# Minibinder mutations against a Minwuia DjlA domain

One glutamine on a target helix lay where the binder's strand and helix converged, with aromatic side chains reaching it from both. The target was a co-chaperone DjlA N-terminal domain-containing protein from Minwuia, possibly a single domain of it. All structures and binding effects described here were computed, and none was measured.

Target sequence: MALKMSPHSALVHVMVLTACADKELAEQEIILMSEMIRILPAFRGYDLDDLSADSESCLGYLEKEEGLEELMRDVADALPPRLAETAYALACDVAAADGEASQPELQVLMIIRQSLGVGRLPAAAIERGSRARMMAI

Starting binder, 83 residues: RPSLIAVKVTKDEDGRILFEYDFAKAEKLLRSMENDEIEYQKEMLQDILQYYRMAGTGSPEQIAQLEQLIAIAEKVLAERAAQ

Predicted starting complex, target first:
């Protein structure tokens, strides 16, 4: 029996999945995720030294047959329902960091939203907030 | 809540994720949804297709899969409307 993923690791897996959707996971995305982890209350108690291992874990899911389905099931099982919108918001922010979301990122966001049960109105509000926050002058 | 999810991912030469759907599984999931949820799934898929069409990107295979998912959702809704 495998140990259940922690809520922190679940959030990291969501961010990594989104970050690697349209390109290889690179140092820039890891730095972005590190900065988000440092400042957000959802990550209090998370050891940043685990970010590399959690990133590798996420990528390992994606190498498996039906791995995306297994990943999202494990994430949904690990994540308290009250953090579903937080997870979606983190994904949207990661997608928005490079400009407008690409088609693979939009599909990943759709999958995350559906898997975590984020409704239409909350999802639209989160998407708009993320775009507003990430807009460049 | 049931979700429409790809069963396999691969990467193209640029590192982008390519999705593969199991349409029989997708149909079962769509049939488990209320009509407003099916319409929501359709709207999301149409938004993705619009992005592909406006940008001129996306493989024919990825586009065809999204079109097939939409067609399945429309089939389910049409069958329910005829009852």
């Amino acid at each position: 029996m495998a140990l259940k993923m922690s809520p922190h690791s679940a959030l990291v897996h969501v961010m990594v999945l989104t970050a690697c959707a349209d390109k290889e996971l690179a140092e820039q995305e890891i730095i972005l995720m590190s900065e988000m982890i440092r400042i957000l209350p959802a990550f209090r108690g998370y050891d940043l030294d685990d970010l590399s291992a959690d990133s590798e874990s996420c990528l390992g899911y994606l190498e498996k047959e039906e791995g995306l389905e297994e990943l999202m099931r494990d994430v949904a099982d690990a994540l308290p329902p009250r953090l579903a919108e937080t997870a979606y918001a983190l994904a949207c922010d990661v997608a928005a960091a490079d400009g407008e979301a690409s088609q693979p990122e939009l599909q990943v966001l759709m999958i995350i939203r559906q898997s975590l049960g984020v409704g239409r109105l909350p999802a639209a509000a989160i998407e708009r907030g993320s775009r507003a926050r990430m807009m460049a002058i | 809540r049931p979700s429409l999810i790809a069963v396999k991912v691969t990467k193209d030469e640029d590192g982008r994720i390519l999705f593969e759907y199991d349409f029989a599984k997708a149909e079962k999931l769509l049939r488990s949804m209320e009509n407003d949820e099916i319409e929501y799934q359709k709207e999301m898929l149409q938004d993705i297709l619009q992005y592909y069409r406006m940008a001129g990107t996306g493989s024919p295979e990825q586009i065809a899969q999204l079109e097939q998912l939409i067609a399945i959702a429309e089939k389910v809704l049409a069958e329910r409307a005829a009852q």

That glutamine was target Q107. The binder's second strand ran from the target's C20–D22 segment across a hydrophobic patch at L68, V108 and I111, while its second helix lay along target L106, M110 and R113. Each round was made from, and compared with, the best design so far, called the reference.

## The strands and the adjoining helix

Round 1 combined Y to L at position 21 with T to S at position 57, and scored level with the reference, which was kept. Binder Y21 had hydrogen-bonded to target Q107, which leucine only grazed, and position 57 lost its faint contact with target Q103. The pose shifted, giving binder F19 new contacts with target L17 and A21 but breaking the backbone hydrogen bond from binder I17 to A21. These changes may have offset one another.

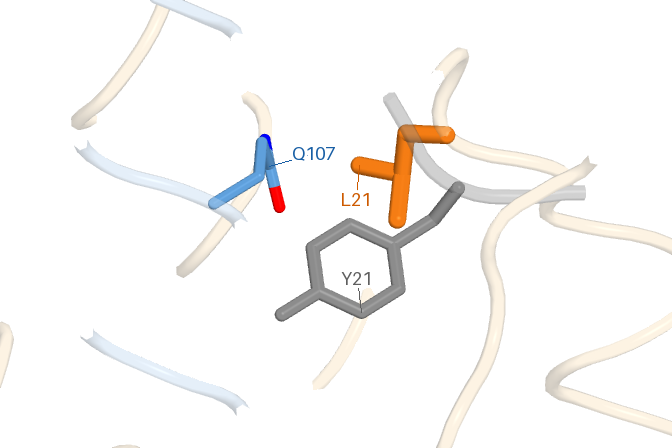
Y to L at position 21 beside target Q107, with the old binder laid onto the new pose, the old side chain gray, the new one orange and target residues blue. In every panel, a dashed line is a polar contact in that particular model; the text follows the consensus of the predictions, so the two can differ.

In round 2, R to N at position 16 was predicted to weaken binding and was dropped. Binder R16 had rested against target D22, and the variant could not be placed reliably. A long, positive side chain probably suited that acidic loop better than a short, neutral one.

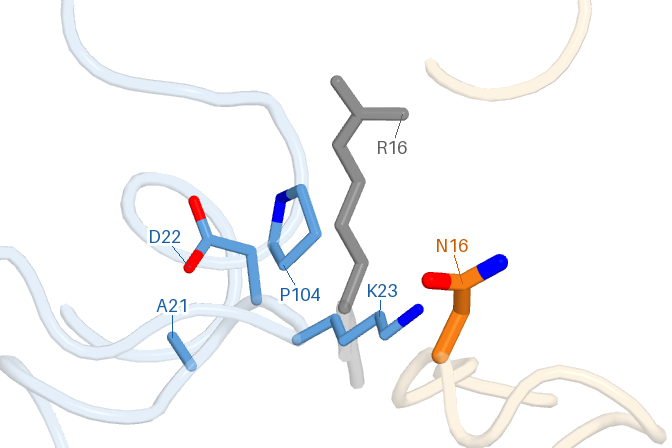
R to N at position 16, with target A21, D22, K23 and P104.

Round 3, Y to E at position 40, was predicted to be harmless but was not adopted. Binder Y40 had lain against target R113 and R120. Despite its complementary charge, glutamate found no lasting partner, and the pose moved, again breaking the backbone bond to target A21. The tyrosine seemed dispensable.

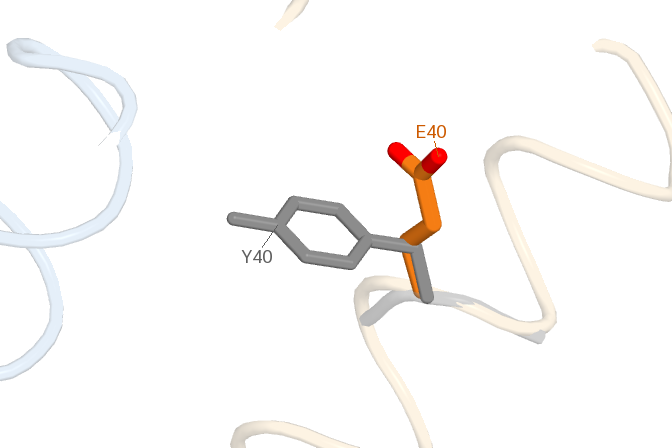
Y to E at position 40, with the old binder laid onto the new pose and no target residue near enough to draw.

With F to L at position 19 and L to K at position 45, round 4 scored below the reference and was discarded. Binder F19 had spanned target L68, P104, Q107, V108 and I111, while binder L45 had covered M110. No dependable pose remained. Either shrinking the aromatic side chain or putting a charge against methionine could have been responsible.

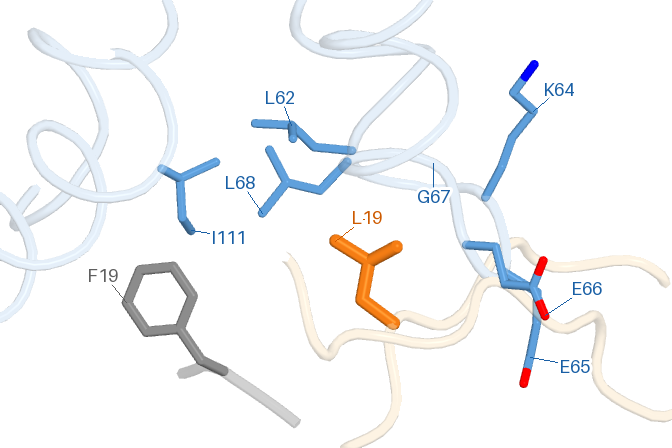
F to L at position 19, with the variant laid onto the earlier pose near target L62, E65, L68 and I111.

K to P at position 8, in round 5, made the design less likely to bind, by the model, and was rejected. Binder K8 had only brushed target E65, yet the variant's placement was uncertain. Proline lacks a backbone amide hydrogen, so it may have disrupted the first strand.

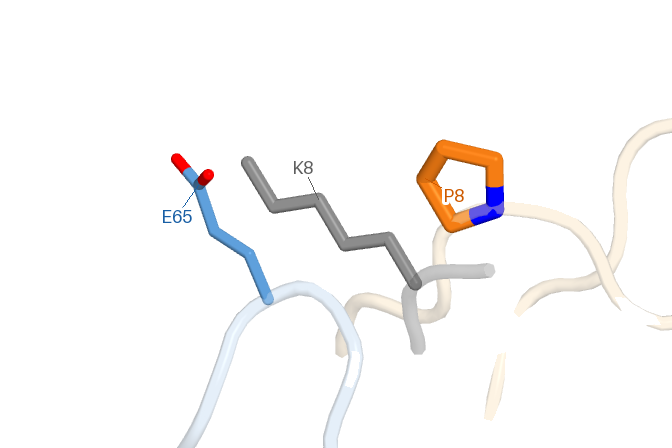
K to P at position 8, beside target E65.

Round 6 changed I to L at position 17, and the modelled interface improved, making this the reference. Leucine kept the backbone bond and packing with target A21, though not isoleucine's contact with C20. Elsewhere, binder K8 formed a salt bridge with target E65 and binder Q62 reached target Q103. Branching farther from the backbone may have let the strand settle differently, but the local contacts did not explain the gain.

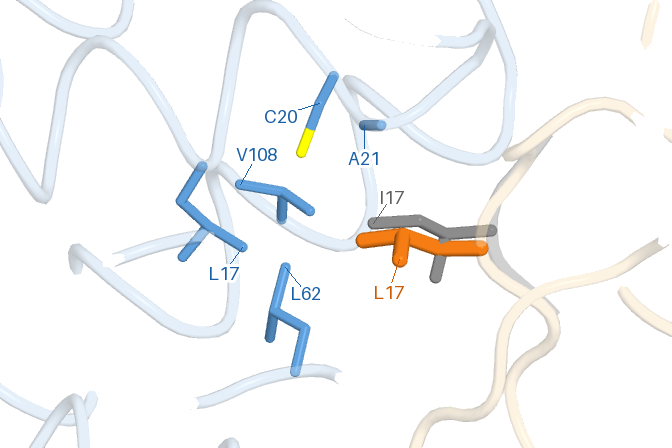
I to L at binder position 17, among target L17, C20, A21, L62 and V108.

## The face around target Q107 and M110

In round 7, Q to Y at position 41 was predicted to strengthen binding and was carried forward. Binder Q41 had packed against and hydrogen-bonded to target Q114, whereas tyrosine only skimmed M110 and Q114. Binder I5 also lost contact with target M72. The contacts offered no explanation for the improvement.

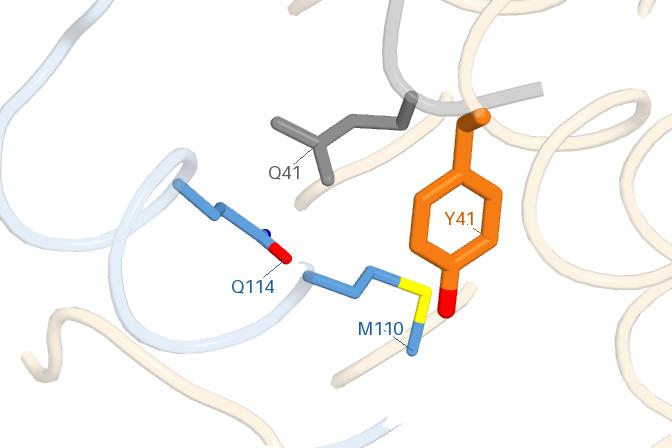
Q to Y at position 41, with target M110 and Q114.

Round 8 brought S to Y at position 3, V to W at position 9 and Y to I at position 21, and scored far below the reference, which stayed. Binder S3 had hydrogen-bonded to target E69, V9 had touched target L68, and Y21 had engaged target Q107 and M110. The variant had no credible pose. Crowding by the new aromatics or loss of the tyrosine could each have contributed.

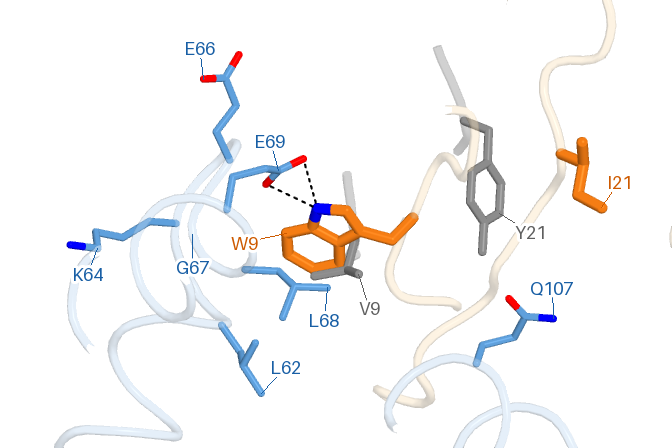
V to W at position 9 and Y to I at position 21, with target residues including L68, E69 and Q107.

The mutations of round 9 were L to M at position 4, I to R at position 48 and Y to F at position 51; the modelled interface deteriorated sharply, and none was kept. Position 4 exchanged packing on target R73 for glancing contacts. Arginine at 48 still met target L106 and M110 but lost Q107, while phenylalanine at 51 preserved the contact with L106. The salt bridge from binder K8 to target E66 also disappeared. A charge on that hydrophobic surface was a plausible cause, though it was not tested alone.

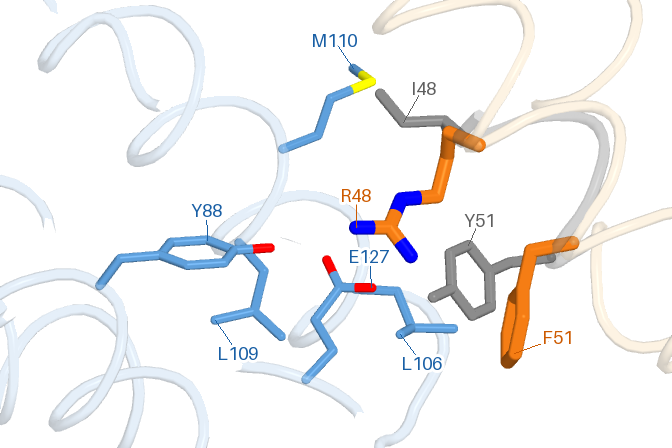
I to R at position 48 and Y to F at position 51, with the old binder laid onto the new pose near target Y88, L106, M110 and E127.

Round 10, Y to S at position 21, was predicted to be very harmful and was dropped. Binder Y21 had bonded to target Q107 and packed against M110, and with serine the complex could not be modelled reliably. Leucine had been tolerated in round 1, albeit with another mutation and an earlier reference, so side-chain bulk may have mattered more than the hydroxyl.

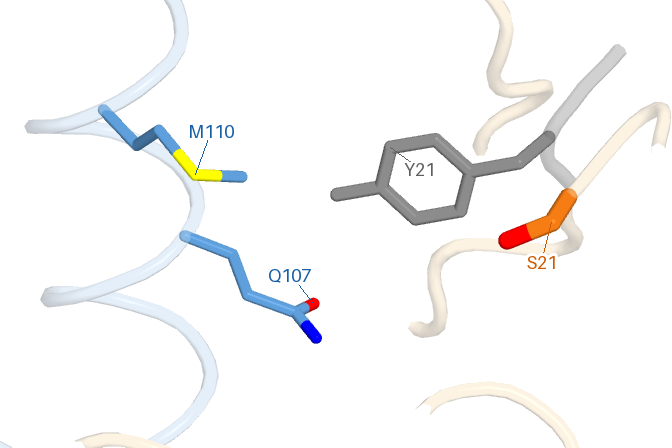
Y to S at position 21, facing target Q107 and M110.

After M to S at position 44 in round 11, the design was far more likely to bind, by the model, and became the reference. Methionine had packed against target M110 and R113. Serine retained the M110 contact and hydrogen-bonded to R113, while binder M33 reached target Q114. A small polar residue probably suited this boundary between hydrophobic and charged surface, and may have let the helix sit closer.

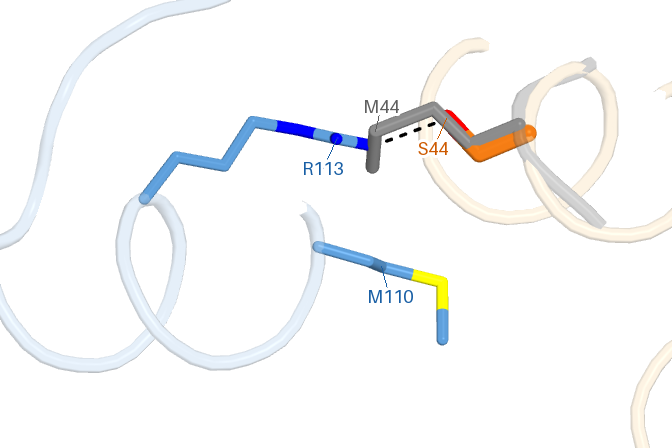
M to S at position 44, beside target M110 and R113.

## The target's loops and helical flank

Round 12 paired K to R at position 11 with Y to K at position 51, scored above the reference and replaced it. Binder K11 had made only a faint contact with target L59, whereas arginine hydrogen-bonded to the backbone of C20. Position 51 traded packing on target S102 and Q103 for a salt bridge with E100, a bond to the A101 backbone and contact with L106. Binder D36 and E37 also engaged target R120 as binder E43 let go. Both new side chains had found polar partners, so neither could take sole credit.

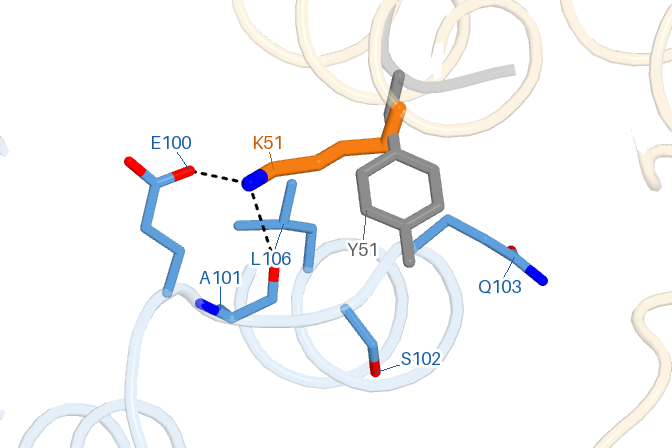
Y to K at position 51, with target E100, A101, S102, Q103 and L106.

In round 13, L to I at position 17 was predicted to weaken binding greatly, so leucine stayed. Both residues bonded to and packed against target A21. With isoleucine, however, binder I5 lost target L68 and E69, and binder E37 lost its bond to target R120. This agreed with round 6 and suggested an effect on the binder's overall seating that the local contacts did not reveal.

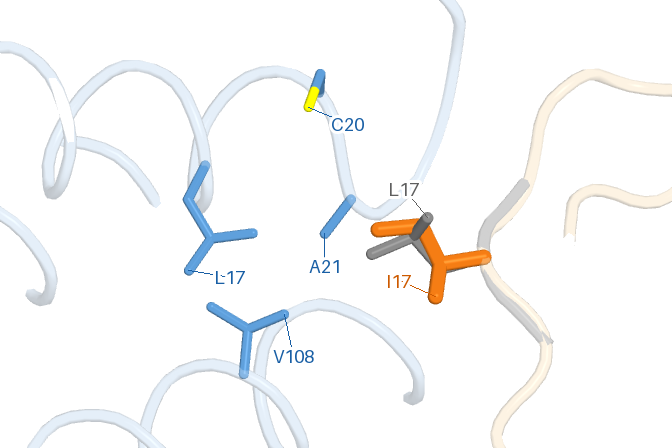
L to I at binder position 17, with target L17, C20, A21 and V108.

Round 14 introduced Y to Q at position 40, L to V at position 45 and I to T at position 48; together they were predicted to be helpful and formed the new reference. Glutamine gave up tyrosine's contacts with target R113, R120, A123 and E127 for a hydrogen bond to the G117 backbone. Valine still covered target M110, and threonine kept L106 and M110 while releasing Q103 and Q107. Binder Y41 now packed against target Q114. Smaller side chains may have fitted the target helix more comfortably.

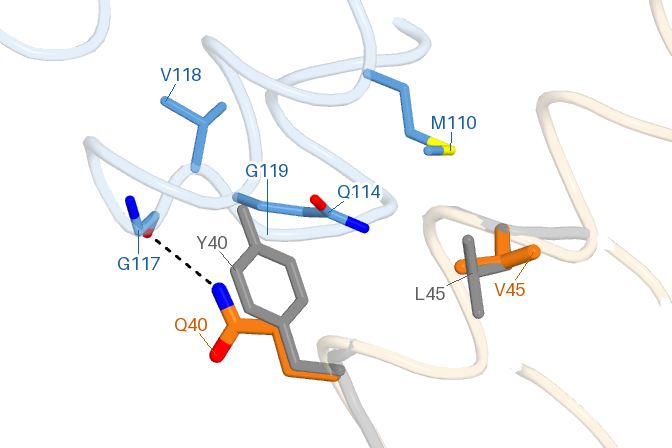
Y to Q at position 40 and L to V at position 45, with the old binder laid onto the new pose near target M110, Q114 and G117.

T to I at position 48, in round 15, scored below the reference and was not kept. Isoleucine added target Q107 to threonine's contacts with L106 and M110, while binder T57 lost target Q103. The extra packing brought no benefit, and the reversal showed that threonine itself was favored in this background, perhaps for its size or polarity.

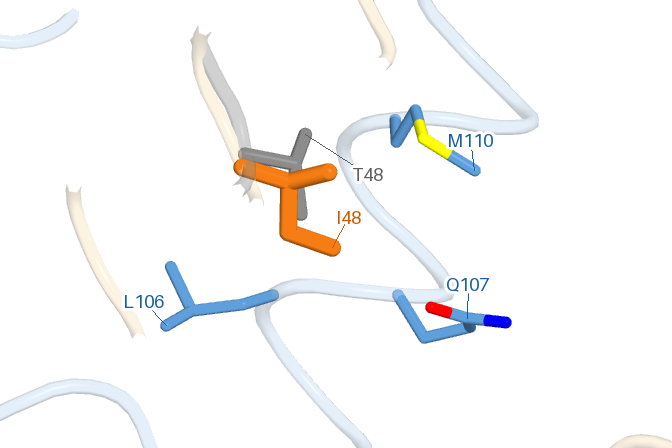
T to I at position 48, against target L106, Q107 and M110.

Round 16 changed D to E at position 14 and left the modelled interface about as good as before, so the reference stood. Both acids merely grazed target K23 from a binder loop, which probably left little for extra length to change.

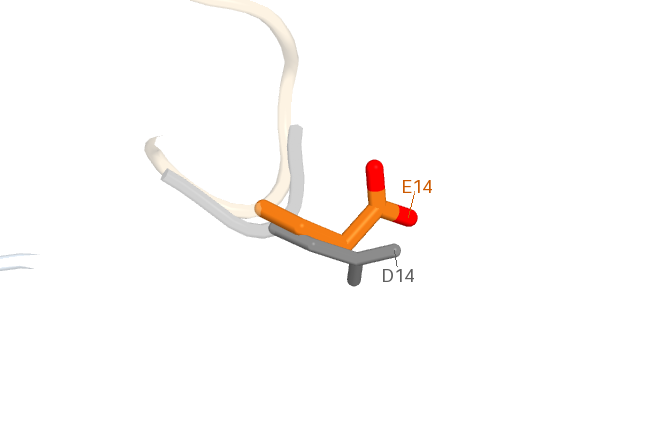
D to E at position 14, with no target residue close enough to show.

With R to G at position 16 and F to E at position 19, round 17 was far less likely to bind, by the model, and was discarded. Binder R16 had contacted target D22 and P104, and F19 had covered target P104, Q107, V108 and I111. No trustworthy pose emerged. Glycine could have loosened the strand, and glutamate would have brought charge to a hydrophobic patch, but their effects were not separated.

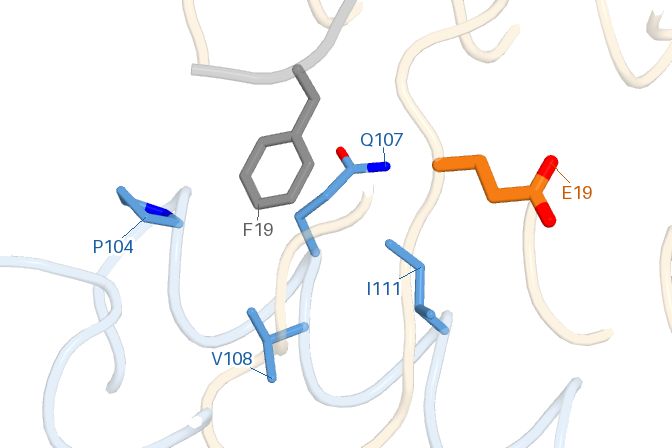
F to E at position 19, with the variant laid onto the earlier pose beside target P104, Q107, V108 and I111.

## What this target wants from a binder

The best design came from round 14 and scored far above the start, with a confidently predicted interface. Its new binder residues were R11, L17, Q40, Y41, S44, V45, T48 and K51.

Final binder: RPSLIAVKVTRDEDGRLLFEYDFAKAEKLLRSMENDEIEQYKESVQDTLQKYRMAGTGSPEQIAQLEQLIAIAEKVLAERAAQ

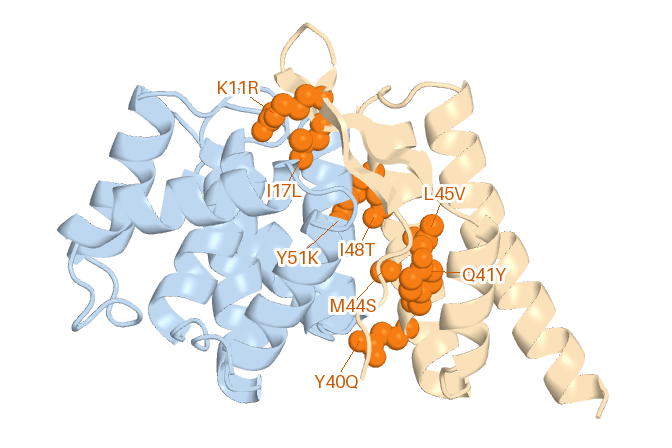
The whole final complex, with the target pale blue, the binder pale orange and side chains that differ from the start as orange spheres.

On the binder's second strand, the predictions favored arginine at 16 beside target D22, leucine at 17 against A21, and a bulky residue at 21, where tyrosine bonded to Q107. Binder F19 covered the patch at target V108 and I111, and both rounds that replaced it fared worse, although each included another mutation.

On the binder's second helix, they favored tyrosine at 41 and small polar residues at 44 and 48, facing target L106, M110, R113 and Q114. Binder Q40 and V45 were supported only within a group, and R11 and K51 only as a pair. The partner of binder K51 had become target E127 in the best design, so its particular salt bridge was uncertain.

The predictions argued against proline at binder position 8, asparagine at 16, isoleucine at 17 and serine at 21. Less directly, they discouraged charges at 19, 45 and 48, where the binder met the target's hydrophobic surface.